Designing an antibody Fv against a GIY-YIG nuclease family protein

The target was a GIY-YIG nuclease family protein from a Myxococcaceae bacterium: MDTPTPPRDEPADLTLPDTLDPRHAALLREHGFEDAGTIAKVLSTDSYDLMRLIYAIVNPEGTAIVYLGGTEAGRDLRGRLRNHLRDRAKIHHVERESFVYVHIMLTEYVVIHHFHEDTGALPVCNKRKAGFY

The starting Fv, numbered sequentially along each chain, was: VH: DVQLQESGPSLVKPSQTLSLTCSVTGDSDTFNLWSWIRKFPGNRLEYMGYVLNSGRTYYNPSLKSRISITRDTSKNQYYLDLNSVTTEDTATYYCANNGLRYWGQGTLVTVSA VL: DIVLTQSPATLSVTPGNSVSLSCRASQSISKYLHWYQQKSHESPRLLIKYASERLSGIPSRFRGRGRGTRFRLSINSVETEDFGMYFCQQFLEYPLTFGGGTKLEIK

Folding the sequences together gives this model.
Amino acid sequence: MDTPTPPRDEPADLTLPDTLDPRHAALLREHGFEDAGTIAKVLSTDSYDLMRLIYAIVNPEGTAIVYLGGTEAGRDLRGRLRNHLRDRAKIHHVERESFVYVHIMLTEYVVIHHFHEDTGALPVCNKRKAGFY
Amino acid sequence: DVQLQESGPSLVKPSQTLSLTCSVTGDSDTFNLWSWIRKFPGNRLEYMGYVLNSGRTYYNPSLKSRISITRDTSKNQYYLDLNSVTTEDTATYYCANNGLRYWGQGTLVTVSA
Amino acid sequence: DIVLTQSPATLSVTPGNSVSLSCRASQSISKYLHWYQQKSHESPRLLIKYASERLSGIPSRFRGRGRGTRFRLSINSVETEDFGMYFCQQFLEYPLTFGGGTKLEIK
């Protein structure tokens, strides 16, 4: 067993719903988000339990980012997603079928700021509070 | 369960490239970040970098441009190349996934003339 | 890089006694700290995530606490299986960094 085979995949483009607002899609690609699957899939795994990360939730119809957040305050991604599913104000936006995208290198404040600059608004499920910006 | 296993040469000469493979078996579908970590004699651990399933990478600046981490997702294999090694690169090398949740058993690489 | 300083480097203890291991960060890392155990010839094993959250299957004698720059791992009534190396690891930012370790050994 002498030299390892030099295996090299080409970089994969991020797959996003065709129906996604082009500005939202561009933000996810520009910041290097990765597909984590549906909320249901993320809840079925411990893959993200040890990670500090940012996440985006896309509504079940695949048309818009409805939430941008991070794993803060002693809650991992699964705990955050469970809380979102329990929040009655987020019904129809955040369901088990909603899509999750993750990024490990930025704070959510940077991404939320860029979303607001690009679209003129916060994601529909983000609150307008001091300290979220 | 997911299992990680490091393989490659145990002895490398100075100035050569150290090349290691991390082979992943089991229920790996939900993991998407694959890291390399090394442990020097004296028990100091150093995070080397990662590759994502997408191909995006991060490298510890301490390794400057000597490091390359790549992958072959069809084989569930993740590769470390460390160029221009010296005896200072003698260490046990580990691969680990997302957040360093699951680790391989480690492989000792000695750099010696 | 965030430097983690563990003390003491070596801790000798008679089984049944309790110990406390220290990890100090060069800047605030909130609760973004994990504790690992590594026995001879084994890979690291995660014990405590987020400074204080014990993983399933980890005995209750292991307790983590701290926030900011000062963290401790306590082991009440040390058992013979507990001897080995203990590392703290920060995950606030990359590169991830580790403390220098505390060797827990029999007195």
């Amino acid at each position: 067993m002498d030299t390892p085979t030099p295996p090299r995949d080409e970089p994969a483009d991020l797959t996003l719903p065709d129906t996604l607002d082009p500005r939202h899609a561009a933000l996810l690609r520009e910041h290097g988000f990765e597909d984590a699957g549906t909320i249901a899939k993320v809840l079925s795994t411990d893959s993200y339990d040890l990670m500090r990360l940012i996440y985006a939730i896309v509504n079940p119809e695949g048309t818009a980012i409805v939430y941008l957040g991070g794993t803060e305050a002693g809650r991992d991604l699964r705990g955050r997603l469970r809380n979102h599913l329990r929040d009655r104000a987020k019904i129809h936006h955040v369901e088990r079928e909603s899509f999750v995208y993750v990024h490990i290198m930025l704070t959510e404040y940077v991404v939320i700021h860029h979303f607001h600059e690009d679209t003129g608004a916060l994601p529909v499920c983000n609150k307008r509070k001091a300290g979220f910006y | 369960d997911v299992q990680l296993q490091e393989s490659g040469p145990s002895l490398v000469k100075p100035s050569q490239t150290l090349s290691l493979t991390c082979s992943v078996t089991g229920d790996s579908d939900t993991f998407n970040l694959w890291s390399w970590i090394r442990k020097f004699p004296g028990n100091r651990l150093e995070y080397m970098g990662y590759v994502l399933n997408s191909g995006r990478t991060y490298y510890n600046p301490s390794l400057k441009s000597r490091i390359s981490i790549t992958r072959d997702t069809s084989k569930n294999q993740y590769y470390l190349d460390l160029n221009s090694v010296t005896t200072e690169d003698t260490a046990t090398y580990y691969c680990a996934n997302n957040g360093l949740r699951y680790w391989g058993q480690g492989t000792l690489v000695t750099v010696s003339a | 890089d965030i430097v983690l300083t563990q003390s003491p480097a070596t801790l000798s203890v008679t089984p049944g006694n309790s110990v406390s291991l220290s990890c100090r960060a060069s800047q605030s890392i909130s609760k973004y700290l994990h504790w690992y155990q590594q026995k001879s010839h084994e890979s690291p094993r995660l014990l405590i995530k987020y400074a204080s959250e014990r993983l399933s299957g980890i005995p209750s004698r292991f307790r983590g606490r701290g926030r900011g720059t000062r963290f401790r791992l306590s082991i009440n009534s040390v058992e013979t299986e507990d001897f080995g190396m203990y590392f703290c690891q920060q995950f606030l930012e990359y590169p991830l960094t580790f403390g220098g370790g505390t060797k827990l050994e029999i007195k």

All structures and binding effects here are model predictions, and experiments might show otherwise.

Round 1 combined VH L33F with VL R54S and L92Q, and the modelled interaction got stronger. The leucine at VH 33 had touched target I104, and the larger phenylalanine reached M51 as well, plausibly filling that hydrophobic patch better. VL Q92 kept the backbone hydrogen bond to target R52 but lost the packing, while VL 54 made no lasting contact either way. The three mutations went forward together as the template, the design to beat.

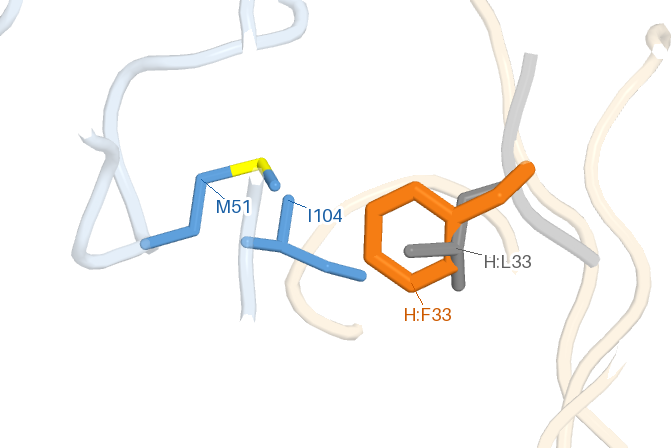
VH L33F near target M51 and I104, with the old side chain gray, the new one orange and target residues blue. These views use one predicted model apiece and draw its polar contacts as dashes; a bond that most other predictions lack is treated as absent in the text.

Round 2 made VL F91P alone, which was expected to enhance affinity. The phenylalanine had rested against target L50, M51 and R52, whereas proline only grazed L50 and R52. VL Y50 picked up packing on target L50. The contacts did not readily explain the gain, though proline may have stiffened CDR-L3. It joined the template.

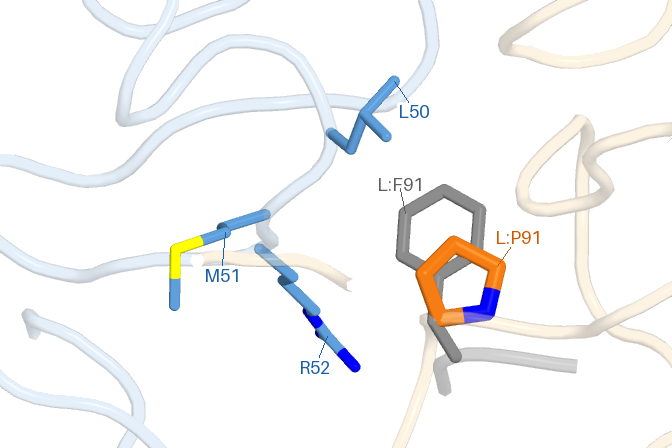
VL F91P with target L50, M51 and R52.

In round 3, VH F31H and R101G with VL K31G ranked lower. VH H31 still lay against target S47, and VL 31 stayed at the fringe near target A73. Glycine at VH 101, however, gave up a salt bridge to target D46 and most of the contact with L50, a plausible cost.

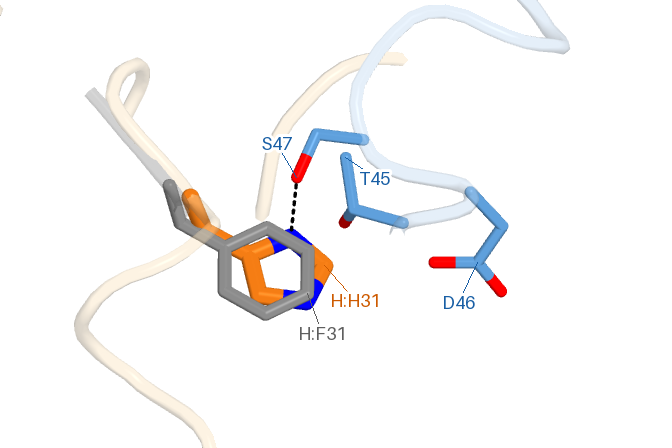
VH F31H beside target T45, D46 and S47.

Round 4 brought VH L52D, G55P and Y102M, and the modelled interaction became much weaker. Aspartate at VH 52 put a negative charge beside target E34, where leucine had packed without repulsion. VH M102 lost the tyrosine's hydrogen bond and packing with target D46, and VH P55 only skimmed target E10 to A12. Any of these could have contributed.

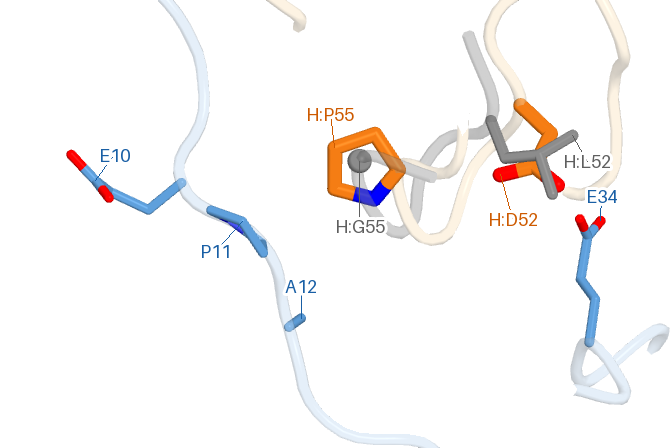
VH G55P and L52D with target E10, P11, A12 and E34.

Round 5 tried VH F31L and Y102E with VL P91G, and was far inferior by the score. The complex could not be placed reliably, so the new contacts were unknown. Glutamate at VH 102 might have been repelled by target D46, and glycine might have loosened CDR-L3.

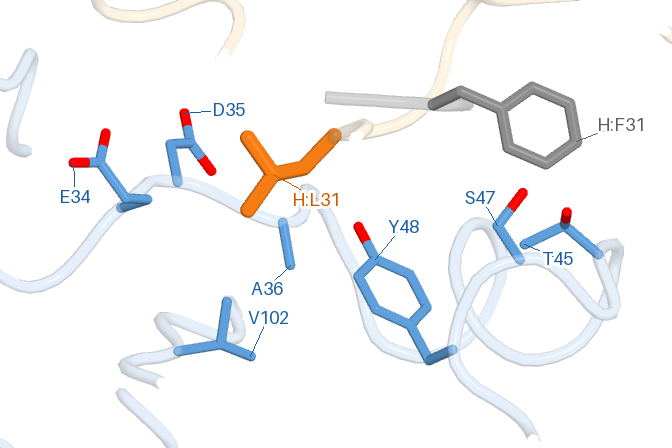
VH F31L with target E34, D35, A36, T45, S47, Y48 and V102.

Round 6, VH N32S, ranked about level with the template. The asparagine's hydrogen bonds to target Y48 and the D35 backbone disappeared. Elsewhere in CDR-H1, S28 bonded to target K41 and D29 took over from T30 at target T45, perhaps compensating. The mutation was not kept.

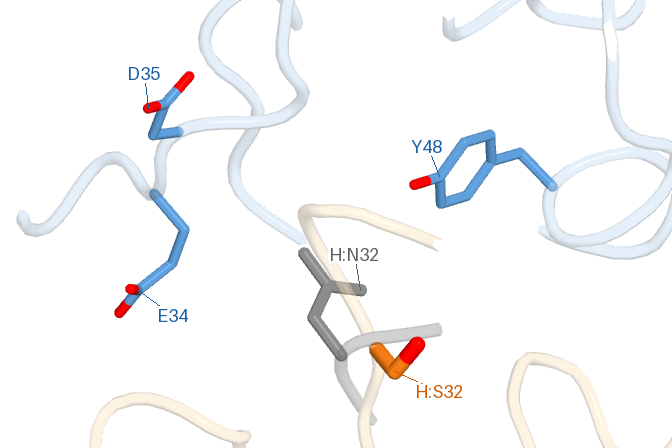
VH N32S near target E34, D35 and Y48.

Round 7's VL Y50H left predicted affinity essentially unchanged. The tyrosine had bonded to the backbone of target D49 and M51 and lain against D49, L50, A73 and G74. The smaller histidine made only glancing contacts, and why this cost so little was unclear. Tyrosine stayed.

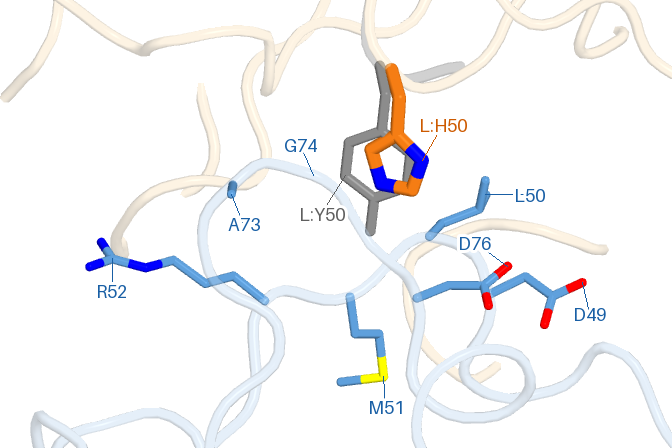
VL Y50H with target D49 to R52, A73, G74 and D76.

With VL K31Y, Y32R and Y94D, round 8 was expected to be a weaker binder. VL Y31 gained packing on target G74, but VL R32, although bonded to the backbone of target T71 and E72, brought a positive charge close to target R52. VL D94 largely gave up the tyrosine's contact with target I104 and M105, nonpolar partners poorly suited to a carboxylate.

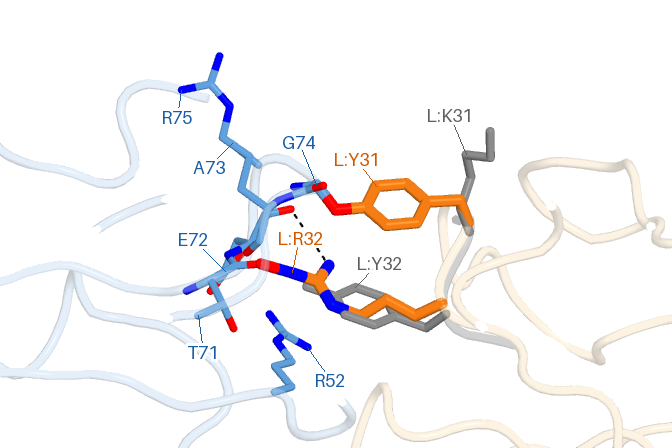
VL Y32R and K31Y with target R52 and T71 to R75.

Round 9, VH N32V and S54T with VL E53Q, made little difference to the ranking. VH V32 traded hydrogen bonds for packing on target Y48. VH T54 preserved the serine's bonds to target A12 and E34, and VL Q53 reached the backbone of target G74. VH T30 lost bonds to target T45 and S47, so gains and losses may have cancelled. The round 2 template remained.

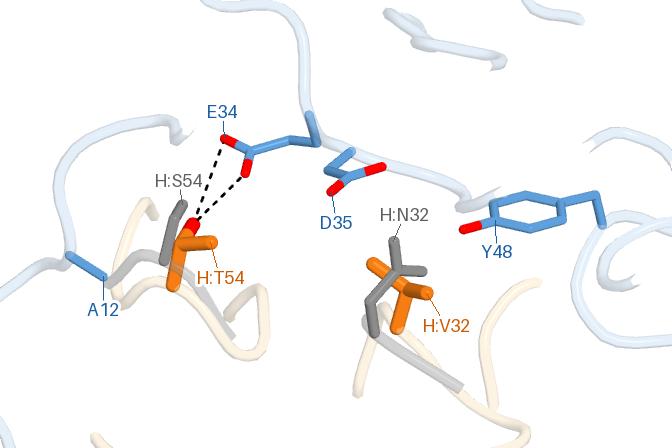
VH S54T and N32V with target A12, E34, D35 and Y48.

Round 10 introduced VH Y50E and N98G with VL K31G, and proved superior by the score. Locally, contacts thinned: VH 50 no longer packed on target I104, VH 98 lost its hold on target S47 and most of its contact with M51, and VL 31 remained peripheral. But CDR-H1 rearranged, with T30 leaving target T45 and S47, D29 forming a salt bridge to target K41, and F31 settling on target D35 and A36. That shift may explain the gain, though no single mutation could be credited. This became the template.

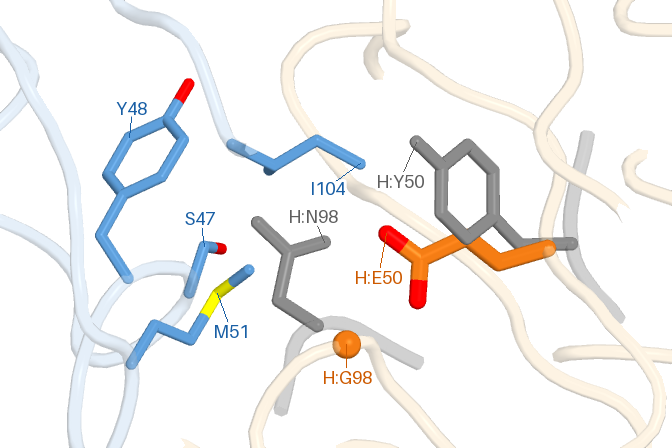
VH N98G and Y50E with target S47, Y48, M51 and I104.

Round 11 tested VH F31L by itself, and it was expected to reduce affinity. The phenylalanine had covered target D35, A36, G37 and K41, while leucine merely brushed S47. The salt bridge from VH D29 to target K41 also vanished, suggesting that the broad aromatic ring helped hold CDR-H1 in its new arrangement.

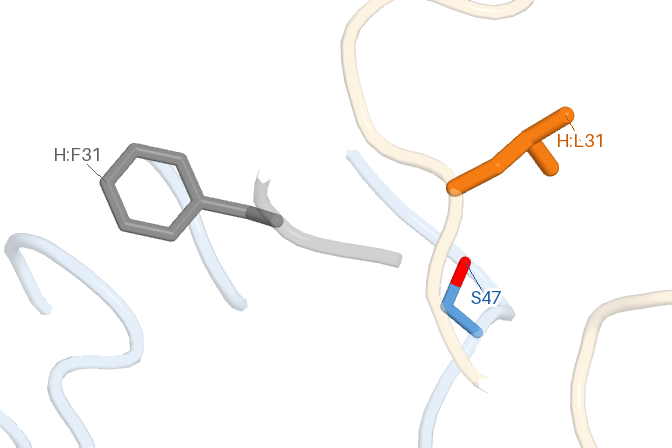
VH F31L near target S47, with the old binder laid onto the new pose.

In round 12, the single mutation VH G99L ranked far lower, and no dependable binding pose emerged. The glycine had sat in light contact with target D49, L50 and M51. There was probably no room for a bulky side chain, or CDR-H3 needed a backbone shape that glycine allows.

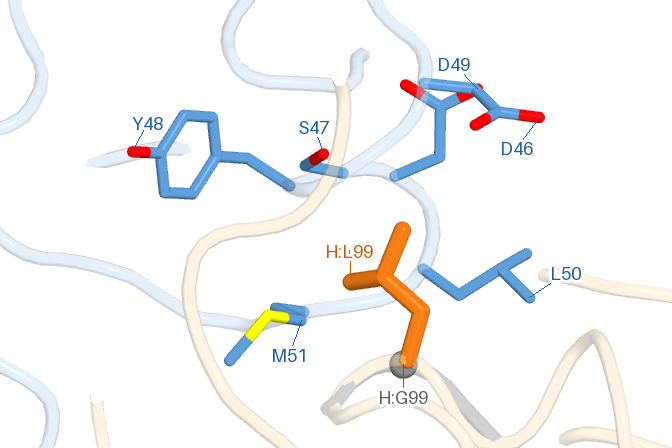
VH G99L near target D46 to M51, with the variant laid onto the earlier design's pose.

Round 13 joined VH L52Y and Y102N to VL Y50Q, giving a much weaker predicted binder. VH Y52 kept contact with target E34 but not I104, and VH N102 let go of target D46. VL Q50 offered a backbone hydrogen bond to target D49 in place of the tyrosine's broad contact with L50, A73, G74 and D76. CDR-H1 also lost its grip on target D35, A36 and K41, so the cause could not be narrowed down.

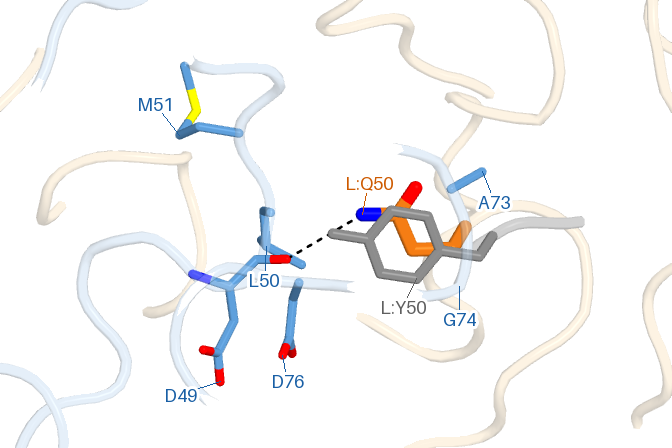
VL Y50Q with target D49, L50, M51, A73, G74 and D76.

Round 14 made VH G98A and Y102N with VL Y94Q, and the modelled interaction weakened. VH 98 still only grazed target M51. VH N102 again failed to engage target D46, and VL Q94 held target M105 but lost I104. Removing the tyrosines seemed the likelier cause, though neither was tested alone.

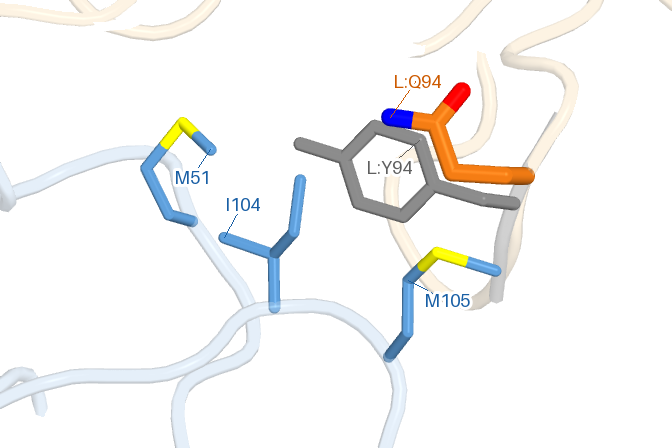
VL Y94Q with target M51, I104 and M105.

The best design was therefore that of round 10, which ranked far above the start and had a confidently predicted interface. It carried VH L33F, Y50E and N98G with VL K31G, R54S, F91P and L92Q.

Its sequence was: VH: DVQLQESGPSLVKPSQTLSLTCSVTGDSDTFNFWSWIRKFPGNRLEYMGEVLNSGRTYYNPSLKSRISITRDTSKNQYYLDLNSVTTEDTATYYCANGGLRYWGQGTLVTVSA VL: DIVLTQSPATLSVTPGNSVSLSCRASQSISGYLHWYQQKSHESPRLLIKYASESLSGIPSRFRGRGRGTRFRLSINSVETEDFGMYFCQQPQEYPLTFGGGTKLEIK

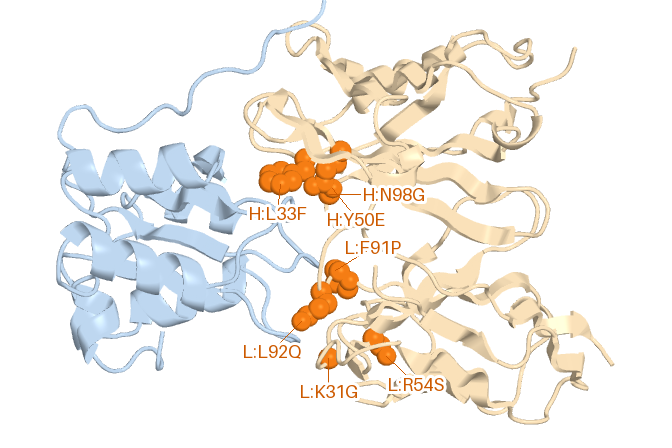
The final complex, with the target pale blue, the binder pale orange and side chains that differ from the start as orange spheres.

For this target, the predictions favored aromatic side chains at several sites: VH F31 across target D35 to G37 and K41, VH F33 against target Y48, M51, V102 and I104, and VH Y58 and VL Y94 over target I104 and M105. VL Y32 lay against target R52 and T71 to A73, while VH R101 and VL H34, L46, K49 and Y50 surrounded target L50. Polar partners completed the interface, with VH D29 at target K41, VH S54 and R56 at target E34, and VH framework D81 at target R8. Every variant lacking VH Y102, a partner of target D46, ranked lower, although each carried other mutations too.

The predictions also favored proline over phenylalanine at VL 91, and tolerated serine at VH 32 and histidine at VL 50 on the round 2 template. They argued most directly against leucine at VH 99 or VH 31. Less certainly, they favored keeping leucine at VH 52, with no acid facing target E34 or D46 and no positive charge beside target R52.